Antibody replacements against a BolA family transcriptional regulator

The target, a BolA family transcriptional regulator from Gammaproteobacteria, or possibly one domain of it: MTDNEIIELIQAELPDARVRPDGEGCNFRIAVTSDAFVGKSLLQQHQILNRILKPALESGELHAVTYDTRTPDS

The starting antibody Fv: VH: QVQLVQSGAEVKKPGSSVKVSCKASGYTSSSFVLNWVRQAPGQGLEYLGIIFSFIGSANYNEKFKGRVTITADKSTSTAYMELSSLRSEDTAVYYCAREEGSFDVGIKGPDVWGQGTMVTVSS VL: DVVMTQSPLSLPVTLGQPASISCRSSQSLLYSNGKAYLYWFQQRPGQSPRRLIYQGSNLDSGVPDRFSGSGSGTDFTLKISRVEAEDVGVYYCMQIVGSLRTFGQGTKLEIK

Here is the predicted structure of the unmutated complex.
Amino acid sequence: MTDNEIIELIQAELPDARVRPDGEGCNFRIAVTSDAFVGKSLLQQHQILNRILKPALESGELHAVTYDTRTPDS
Amino acid sequence: QVQLVQSGAEVKKPGSSVKVSCKASGYTSSSFVLNWVRQAPGQGLEYLGIIFSFIGSANYNEKFKGRVTITADKSTSTAYMELSSLRSEDTAVYYCAREEGSFDVGIKGPDVWGQGTMVTVSS
Amino acid sequence: DVVMTQSPLSLPVTLGQPASISCRSSQSLLYSNGKAYLYWFQQRPGQSPRRLIYQGSNLDSGVPDRFSGSGSGTDFTLKISRVEAEDVGVYYCMQIVGSLRTFGQGTKLEIK
């Protein structure tokens, strides 16, 4: 997947998200800042992204993904 | 430069299905993200769903759950919207529209619209 | 469920005069990044919709600067400083909250 494709997937669910993918092919580190993470544990924040990216993870378009999640004020 | 060209008008009987196509051209990439929107005669705009061509995944308006199927063919740069179990109230112009996003600005919404496809459902 | 309410539904305007169209949301469209995910579209008679304003107040490329968008969380306004004959059509607001996209009912602008 490309950086733009990852950004488009995440922003379609989280329209405010600032998304910075770093990687290539199916292996990415993805930094995401969004209001959706406010009041959520780190596990819950990552679960939100896993739900959004589930189609890409199941198809194998993404494989090794790590998340760096932040609230807008952090 | 980017254009969306839709299939021609259709007349259908109640209970049948319709499949509208939307071909994207002028892109340098085979990837596209398209919204589907309809407009009944004399009425407003109604959102149906969105397709992400690069993974073949779609999200739907819950109002149409179970009746709408949105698909894409990357090799032809074409998206499809199929509506089943047609009723007279499904008579509308159906539009596809390109989703525009920017990682620095966030989602900018539909920017390029197809010409529309009239679907008439009558007995 | 987000409800979008436009007013007025019909707007007759004298050529060259200002016009103002209101859109109200049942919940706030403002995010902590300071942006409201509210969009304005113009549909001229017999044409597809055209984007005018994105994210509350940003004017789309090629849209005349007599158009402007403003507003806060739940209340938004599209203004035309001087109405021209080409401005006839129906204007829609649209919201994005999560994956949901909802249009207002539309405002029909006419020259009287």
């Amino acid at each position: 997947m490309t950086d733009n494709e990852i950004i488009e997937l995440i922003q379609a669910e989280l329209p405010d998200a600032r998304v910075r993918p770093d990687g290539e092919g199916c292996n990415f580190r993805i930094a995401v800042t969004s209001d959706a993470f406010v009041g959520k544990s780190l596990l819950q924040q990552h679960q939100i992204l896993n739900r959004i990216l589930k189609p890409a993870l199941e198809s194998g378009e993404l494989h090794a993904v790590t998340y760096d999640t932040r609230t807008p004020d952090s | 430069q980017v254009q969306l060209v839709q299939s021609g008008a259709e007349v259908k009987k109640p209970g049948s299905s319709v499949k509208v196509s939307c071909k994207a051209s002028g892109y340098t990439s085979s990837s596209f993200v398209l919204n589907w929107v309809r407009q009944a005669p004399g009425q407003g705009l109604e959102y149906l769903g969105i397709i992400f061509s690069f993974i073949g995944s779609a999200n739907y308006n819950e109002k149409f759950k179970g009746r709408v199927t949105i698909t894409a063919d990357k090799s032809t740069s074409t998206a499809y919207m199929e509506l089943s179990s047609l009723r007279s109230e499904d008579t509308a112009v159906y539009y596809c529209a390109r989703e525009e996003g920017s990682f620095d600005v966030g989602i900018k919404g539909p920017d390029v619209w197809g010409q529309g496809t009239m679907v008439t459902v009558s007995s | 469920d987000v409800v979008m309410t436009q007013s007025p539904l019909s707007l007759p305007v004298t050529l060259g005069q200002p016009a103002s169209i209101s859109c109200r949301s049942s919940q706030s469209l403002l995010y902590s990044n300071g942006k409201a995910y509210l969009y304005w579209f113009q549909q001229r008679p017999g044409q597809s919709p055209r984007r005018l304003i994105y994210q509350g107040s940003n004017l789309d490329s090629g849209v005349p600067d007599r158009f402007s968008g403003s507003g806060s969380g739940t209340d938004f306004t599209l203004k035309i400083s001087r109405v021209e004959a080409e401005d006839v059509g129906v204007y829609y607001c649209m919201q994005i909250v999560g994956s949901l996209r909802t249009f207002g009912q539309g405002t029909k602008l006419e020259i009287k």

Antibody residues are marked HC (heavy chain) or LC (light chain) and numbered sequentially along each chain; unmarked residues are the target's. The HC covers the helix bearing Glu5, Glu8, Leu9 and Ala12, along with nearby Pro55 and Ala56. The LC meets Pro15, Asp16 and Asp35. All structures and binding effects here are computed, and would need experiments to confirm them.

Does a mutant with HC Ser31 to Lys and LC Tyr31 to Leu outperform the starting design? The serine hydrogen-bonds to Glu5, and the tyrosine rests against Asp16 and Asp35. No, it is predicted to underperform, so the starting design remains the current lead. The mutant cannot be placed reliably on the target, leaving no contacts to explain why.

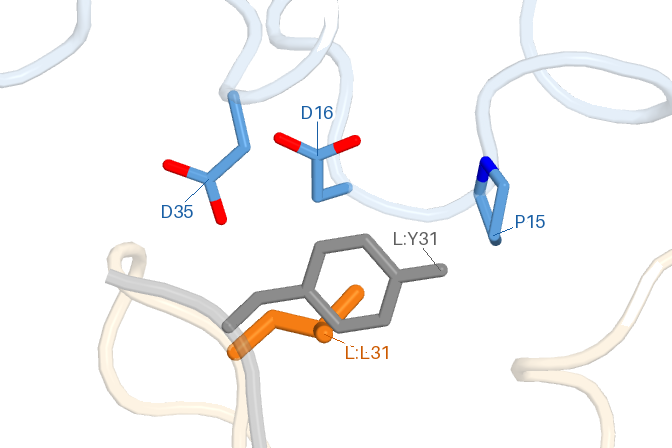
LC Tyr31 to Leu near Pro15, Asp16 and Asp35, with the old side chain gray, the new one orange and target residues blue. Dashes in these pictures mark polar contacts in a single prediction; the text counts only contacts that most of the models share.

Do HC Val105 to Thr and LC Ser99 to Arg raise binding? The valine has no stable target contact, and the serine only grazes Ala12 and Glu13. They do, in the prediction, and both are kept. The arginine forms a salt bridge with Glu13, and LC Arg101 gains a hydrogen bond to the Ala12 backbone. The threonine makes no lasting contact, but neither replacement can be credited alone.

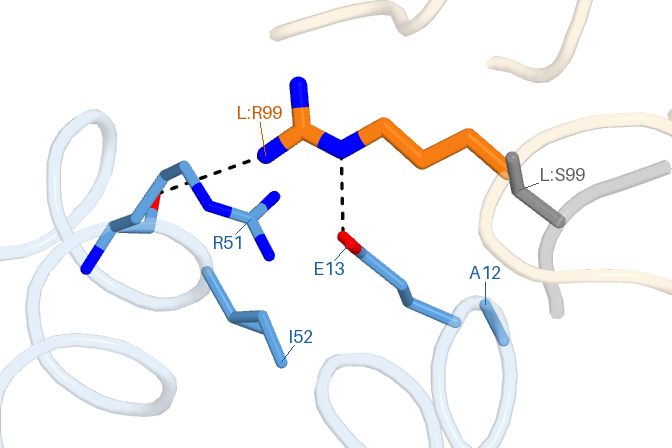
LC Ser99 to Arg, with Ala12, Glu13 and Arg51.

Would HC Phe103 to Lys, replacing a ring that lies against Ile7, mature affinity? Yes, computed affinity rises, and the lysine is carried forward. It still touches Ile7, while its backbone hydrogen-bonds to Val19 and Arg20. HC Asp104 also gains a salt bridge with Arg20, suggesting that the loop sits better along this target strand.

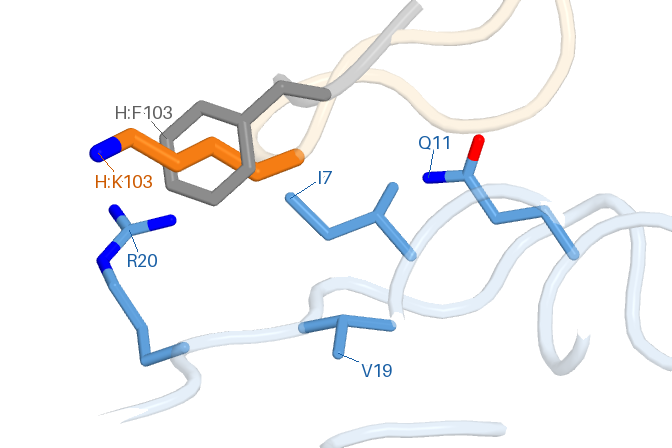
HC Phe103 to Lys, with Ile7, Val19 and Arg20.

Does HC Glu99 to Phe, where the glutamate just brushes Glu8, outperform the current lead? Yes, it is predicted to bind better and becomes the lead. The ring has no steady target contact at this stage, and the HC Lys103 backbone bond to Arg20 is lost. The benefit may come from removing a negative charge near an acidic helix.

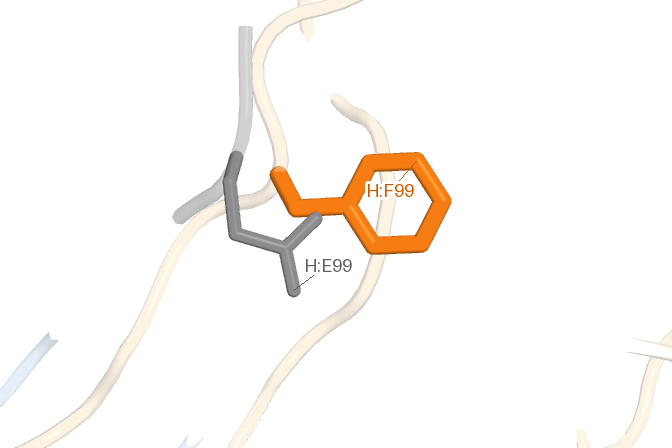
HC Glu99 to Phe, with no target residue close enough to draw.

Do HC Ile107 to Leu and LC Arg99 to Ser raise binding? The isoleucine holds Pro15 through packing and a backbone hydrogen bond, and the arginine pairs with Glu13. They don't; predicted binding is flat, and neither is adopted. Leucine preserves the Pro15 contacts, while serine gives up the salt bridge. That bridge therefore seems dispensable, unless the leucine offsets its loss.

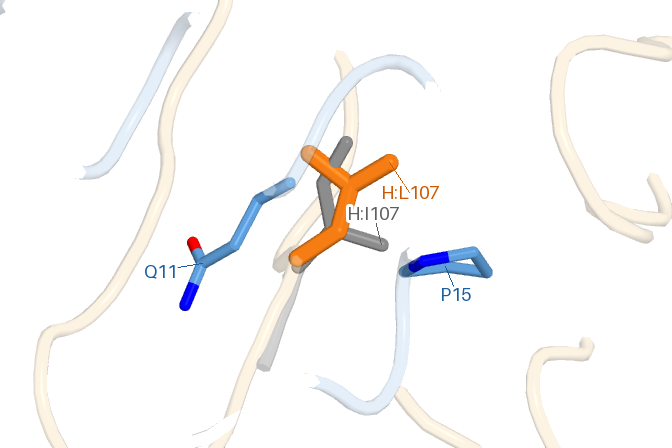
HC Ile107 to Leu, with Gln11 and Pro15.

Would HC Val33 to Ile with LC Tyr31 to Asp mature affinity? The valine touches Glu8, and the tyrosine Asp16 and Asp35. No, modelled affinity erodes sharply, and the lead stands. Isoleucine still meets Glu8, but the new aspartate puts negative charge beside both target aspartates. Repulsion is the likely cause, although the bulkier isoleucine may contribute.

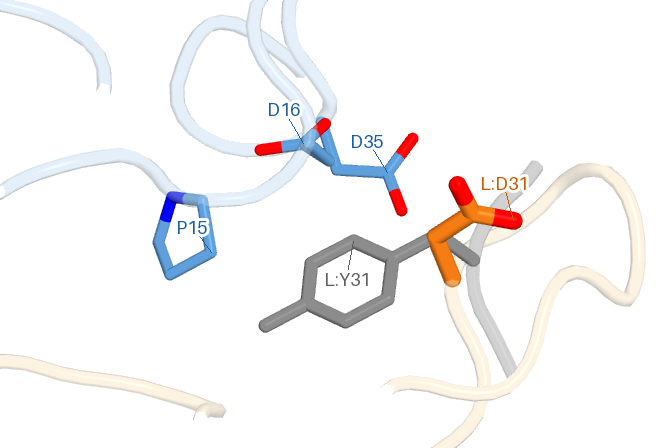
LC Tyr31 to Asp, with Pro15, Asp16 and Asp35.

Does HC Ile107 to Met with LC Tyr37 to Met beat the current lead? Both old residues lie against Pro15, and the tyrosine also reaches Asp16. No, they are predicted to perform alike, so nothing changes. The methionines reproduce those contacts, suggesting that this surface accepts various sizeable, mostly nonpolar side chains.

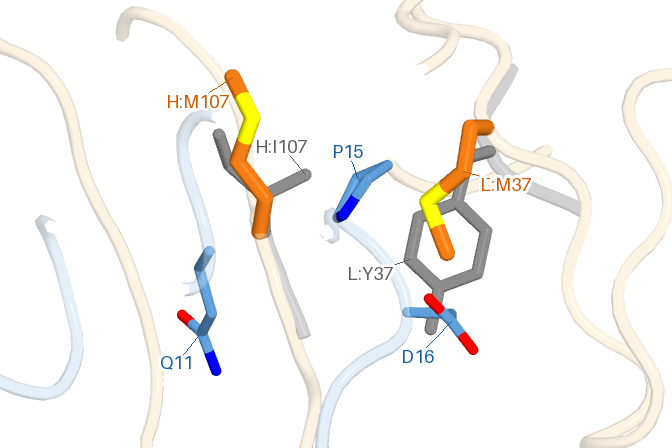
HC Ile107 to Met and LC Tyr37 to Met, with Gln11, Pro15 and Asp16.

Does LC Tyr31 to Arg, replacing the ring against Asp16 and Asp35, raise binding? It doesn't; computed binding is about level, and the tyrosine stays. Arginine lies against both aspartates without forming a salt bridge, which may be why its opposite charge brings no gain.

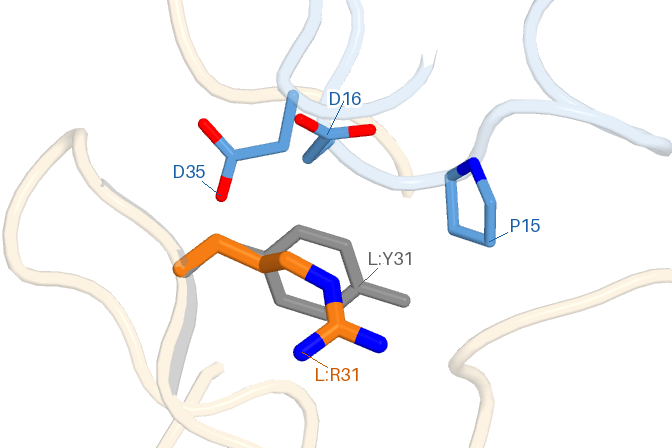
LC Tyr31 to Arg, with Pro15, Asp16 and Asp35.

Would HC Ser102 to Gln with HC Gly106 to Pro count as affinity-maturing? The serine's backbone bonds to Gln11, while the glycine skims Gln11 and Pro15 through Ala17. Yes, predicted affinity improves, and both join the lead. Glutamine keeps the backbone bond, and proline settles against Asp16. HC Gly101 gains a backbone bond to Glu8, and HC Asp104 takes over the Val19 bond from HC Lys103. Proline may stiffen the loop in a useful shape, though its effect is not isolated.

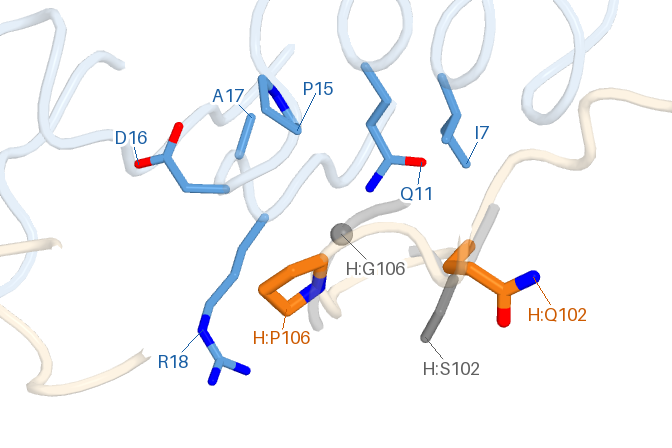
HC Gly106 to Pro and HC Ser102 to Gln, with Gln11, Pro15, Asp16 and Ala17.

Does LC Ser32 to Leu with LC Gly98 to His outperform the current lead? The serine hydrogen-bonds to Asp35 through backbone and side chain, and the glycine grazes Ala12 and Glu13. No, it is expected to underperform and is dropped. Leucine touches Asp35 and Val38 and retains the backbone bond, while histidine finds no stable partner. Losing the hydroxyl's bond plausibly costs more than the packing returns.

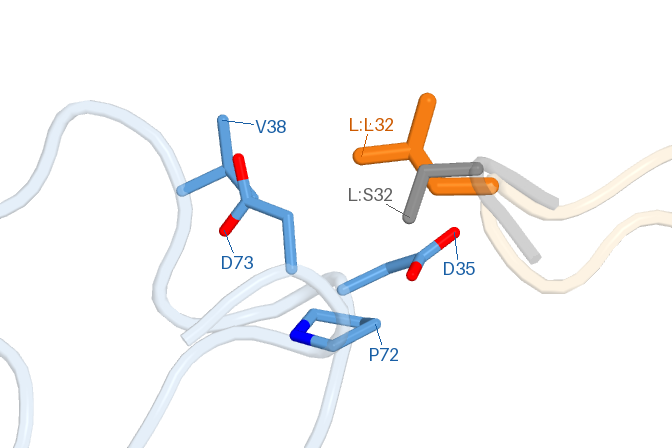
LC Ser32 to Leu, with Asp35, Val38 and Pro72.

Do HC Phe54 to Leu and HC Phe99 to His raise binding? The first ring covers Met1, Glu5 and Leu9; the second by now contacts Glu8, Gln11 and Ala12. They don't; they lower predicted binding, and both phenylalanines stay. Leucine trades Leu9 for Glu61, and histidine bonds to the Glu8 backbone but loses Gln11. Reduced nonpolar coverage of the helix, at either position, may be responsible.

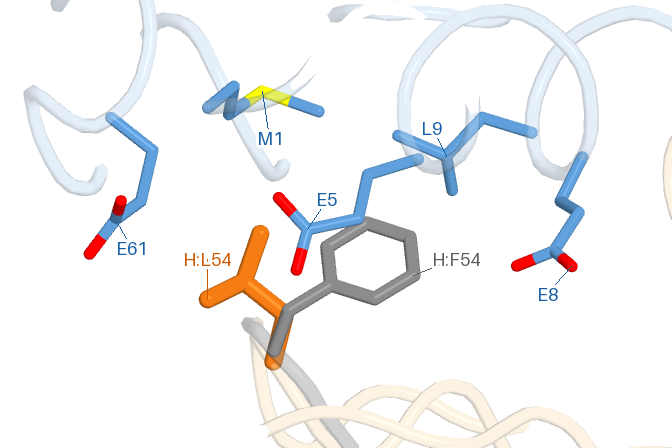
HC Phe54 to Leu, with Met1, Glu5, Leu9 and Glu61.

Would HC Phe99 to Glu with HC Thr105 to Gly mature affinity? The ring lies along Glu8, Gln11 and Ala12, and the threonine's backbone now bonds to Gln11. No, computed affinity falls steeply, and the lead is unchanged. Neither new residue holds the target, and their loop neighbours lose contacts with Gln11, Asp16 and Val19. Restored negative charge and added flexibility probably combine to unsettle the loop.

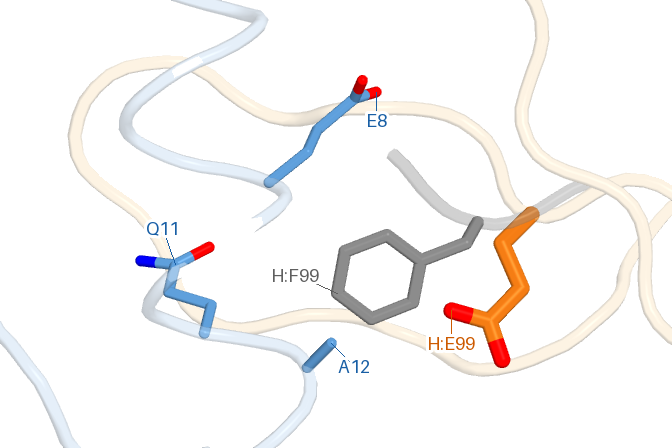
HC Phe99 to Glu, with Glu8, Gln11 and Ala12.

Does HC Phe52 to Asn with HC Phe54 to Asn outperform the current lead? Both rings touch Leu9, the first also meeting Ala12 and the second Met1 and Glu5. No, it is predicted to underperform by a wide margin and is set aside. The antibody shifts, and HC Ile55 loses Ala56 and Glu61. New polar contacts appear, including a bond from HC Asn52 to the Leu9 backbone, but they apparently cannot replace the aromatic packing.

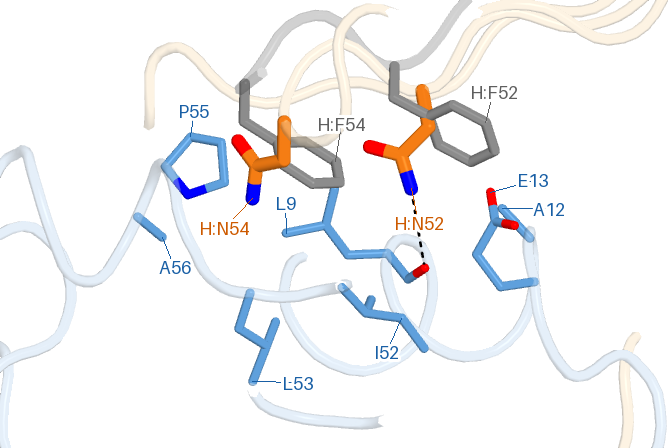
HC Phe52 to Asn and HC Phe54 to Asn near Leu9, Ala12 and Pro55, with the old antibody overlaid on the new pose.

Does HC Ser31 to Lys alone, replacing a hydrogen-bond partner of Glu5, raise binding? It doesn't; modelled binding drops, and the serine stays. Lysine forms a salt bridge with Glu5, but the serine's packing is gone and HC Ile55 loses Ala56. A close fit seems to matter more here than opposite charge.

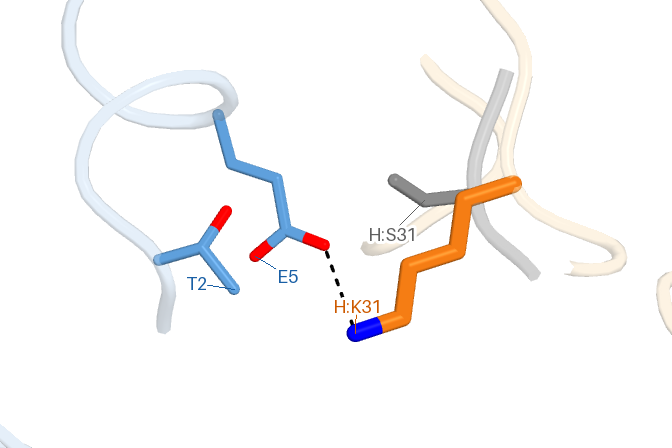
HC Ser31 to Lys, with Thr2 and Glu5.

Would HC Ile55 to Ser with HC Pro106 to Val mature affinity? The isoleucine sits among Leu9, Pro55, Ala56 and Glu61, and the proline against Asp16. No, predicted affinity erodes greatly, and neither is kept. Serine scarcely reaches the target, valine has no steady contact, and HC Ile107 loses its backbone bond to Pro15. Lost hydrophobic packing and a looser loop could both contribute.

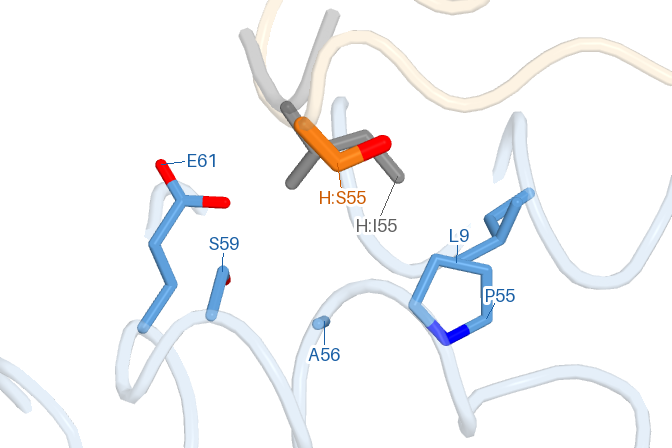
HC Ile55 to Ser, with Leu9, Pro55, Ala56 and Glu61.

Does HC Ser31 to Arg with HC Phe54 to Met beat the current lead? The serine bonds to Glu5, and the ring spans Met1, Glu5 and Leu9. No, it is predicted to bind less well. Arginine forms salt bridges with Glu5 and Glu61, but methionine touches only Glu5, and HC Ser57 loses Pro55. The charge pairs appear not to repay the lost packing.

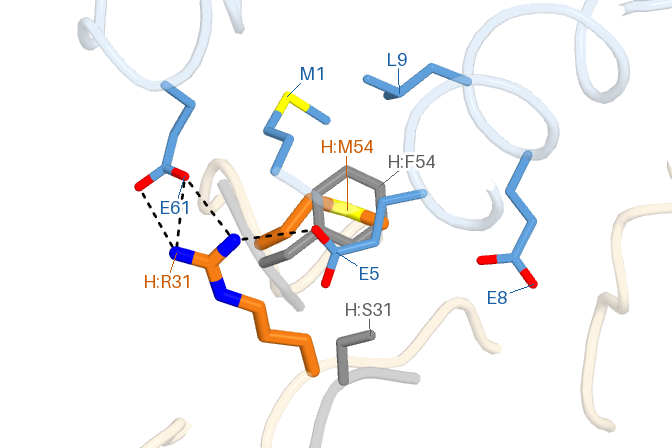
HC Phe54 to Met and HC Ser31 to Arg, with Met1, Glu5, Leu9 and Glu61.

The best design overall carries HC Glu99 to Phe, HC Ser102 to Gln, HC Phe103 to Lys, HC Val105 to Thr, HC Gly106 to Pro and LC Ser99 to Arg. Its interface is confidently modelled, and it is predicted to bind far better than the start.

Its sequence: VH: QVQLVQSGAEVKKPGSSVKVSCKASGYTSSSFVLNWVRQAPGQGLEYLGIIFSFIGSANYNEKFKGRVTITADKSTSTAYMELSSLRSEDTAVYYCARFEGQKDTPIKGPDVWGQGTMVTVSS VL: DVVMTQSPLSLPVTLGQPASISCRSSQSLLYSNGKAYLYWFQQRPGQSPRRLIYQGSNLDSGVPDRFSGSGSGTDFTLKISRVEAEDVGVYYCMQIVGRLRTFGQGTKLEIK

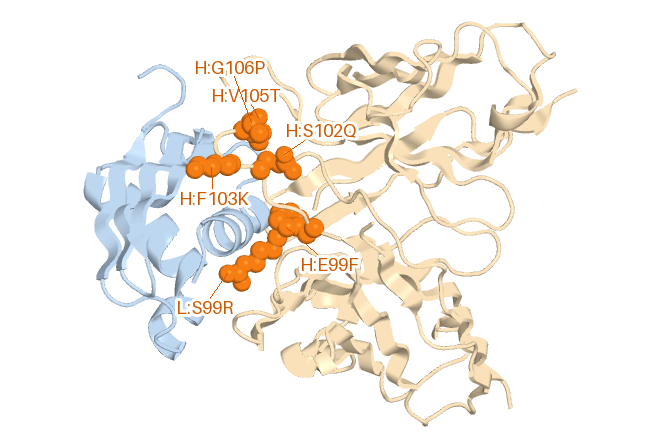
The final complex, with the target pale blue, the antibody pale orange and the replaced side chains as orange spheres.

The predictions favor large nonpolar side chains over the helix around Leu9 and Ala12: phenylalanine at HC positions 52, 54 and 99, and isoleucine at HC 55. They also favor an HC loop whose backbone bonds to Gln11, Pro15 and Val19, here containing HC Lys103, HC Thr105 and HC Pro106. Small hydrogen-bonding serines suit HC 31 and LC 32, facing Glu5 and Asp35. Much of this rests on paired replacements, so individual contributions are uncertain.

HC 107, LC 37 and LC 99 appear more tolerant, and LC 31 accepts tyrosine or arginine. The predictions argue against acidic residues at HC 99 or LC 31, long basic residues at HC 31, and trading hydrophobic packing for polar contacts, even on this acidic surface.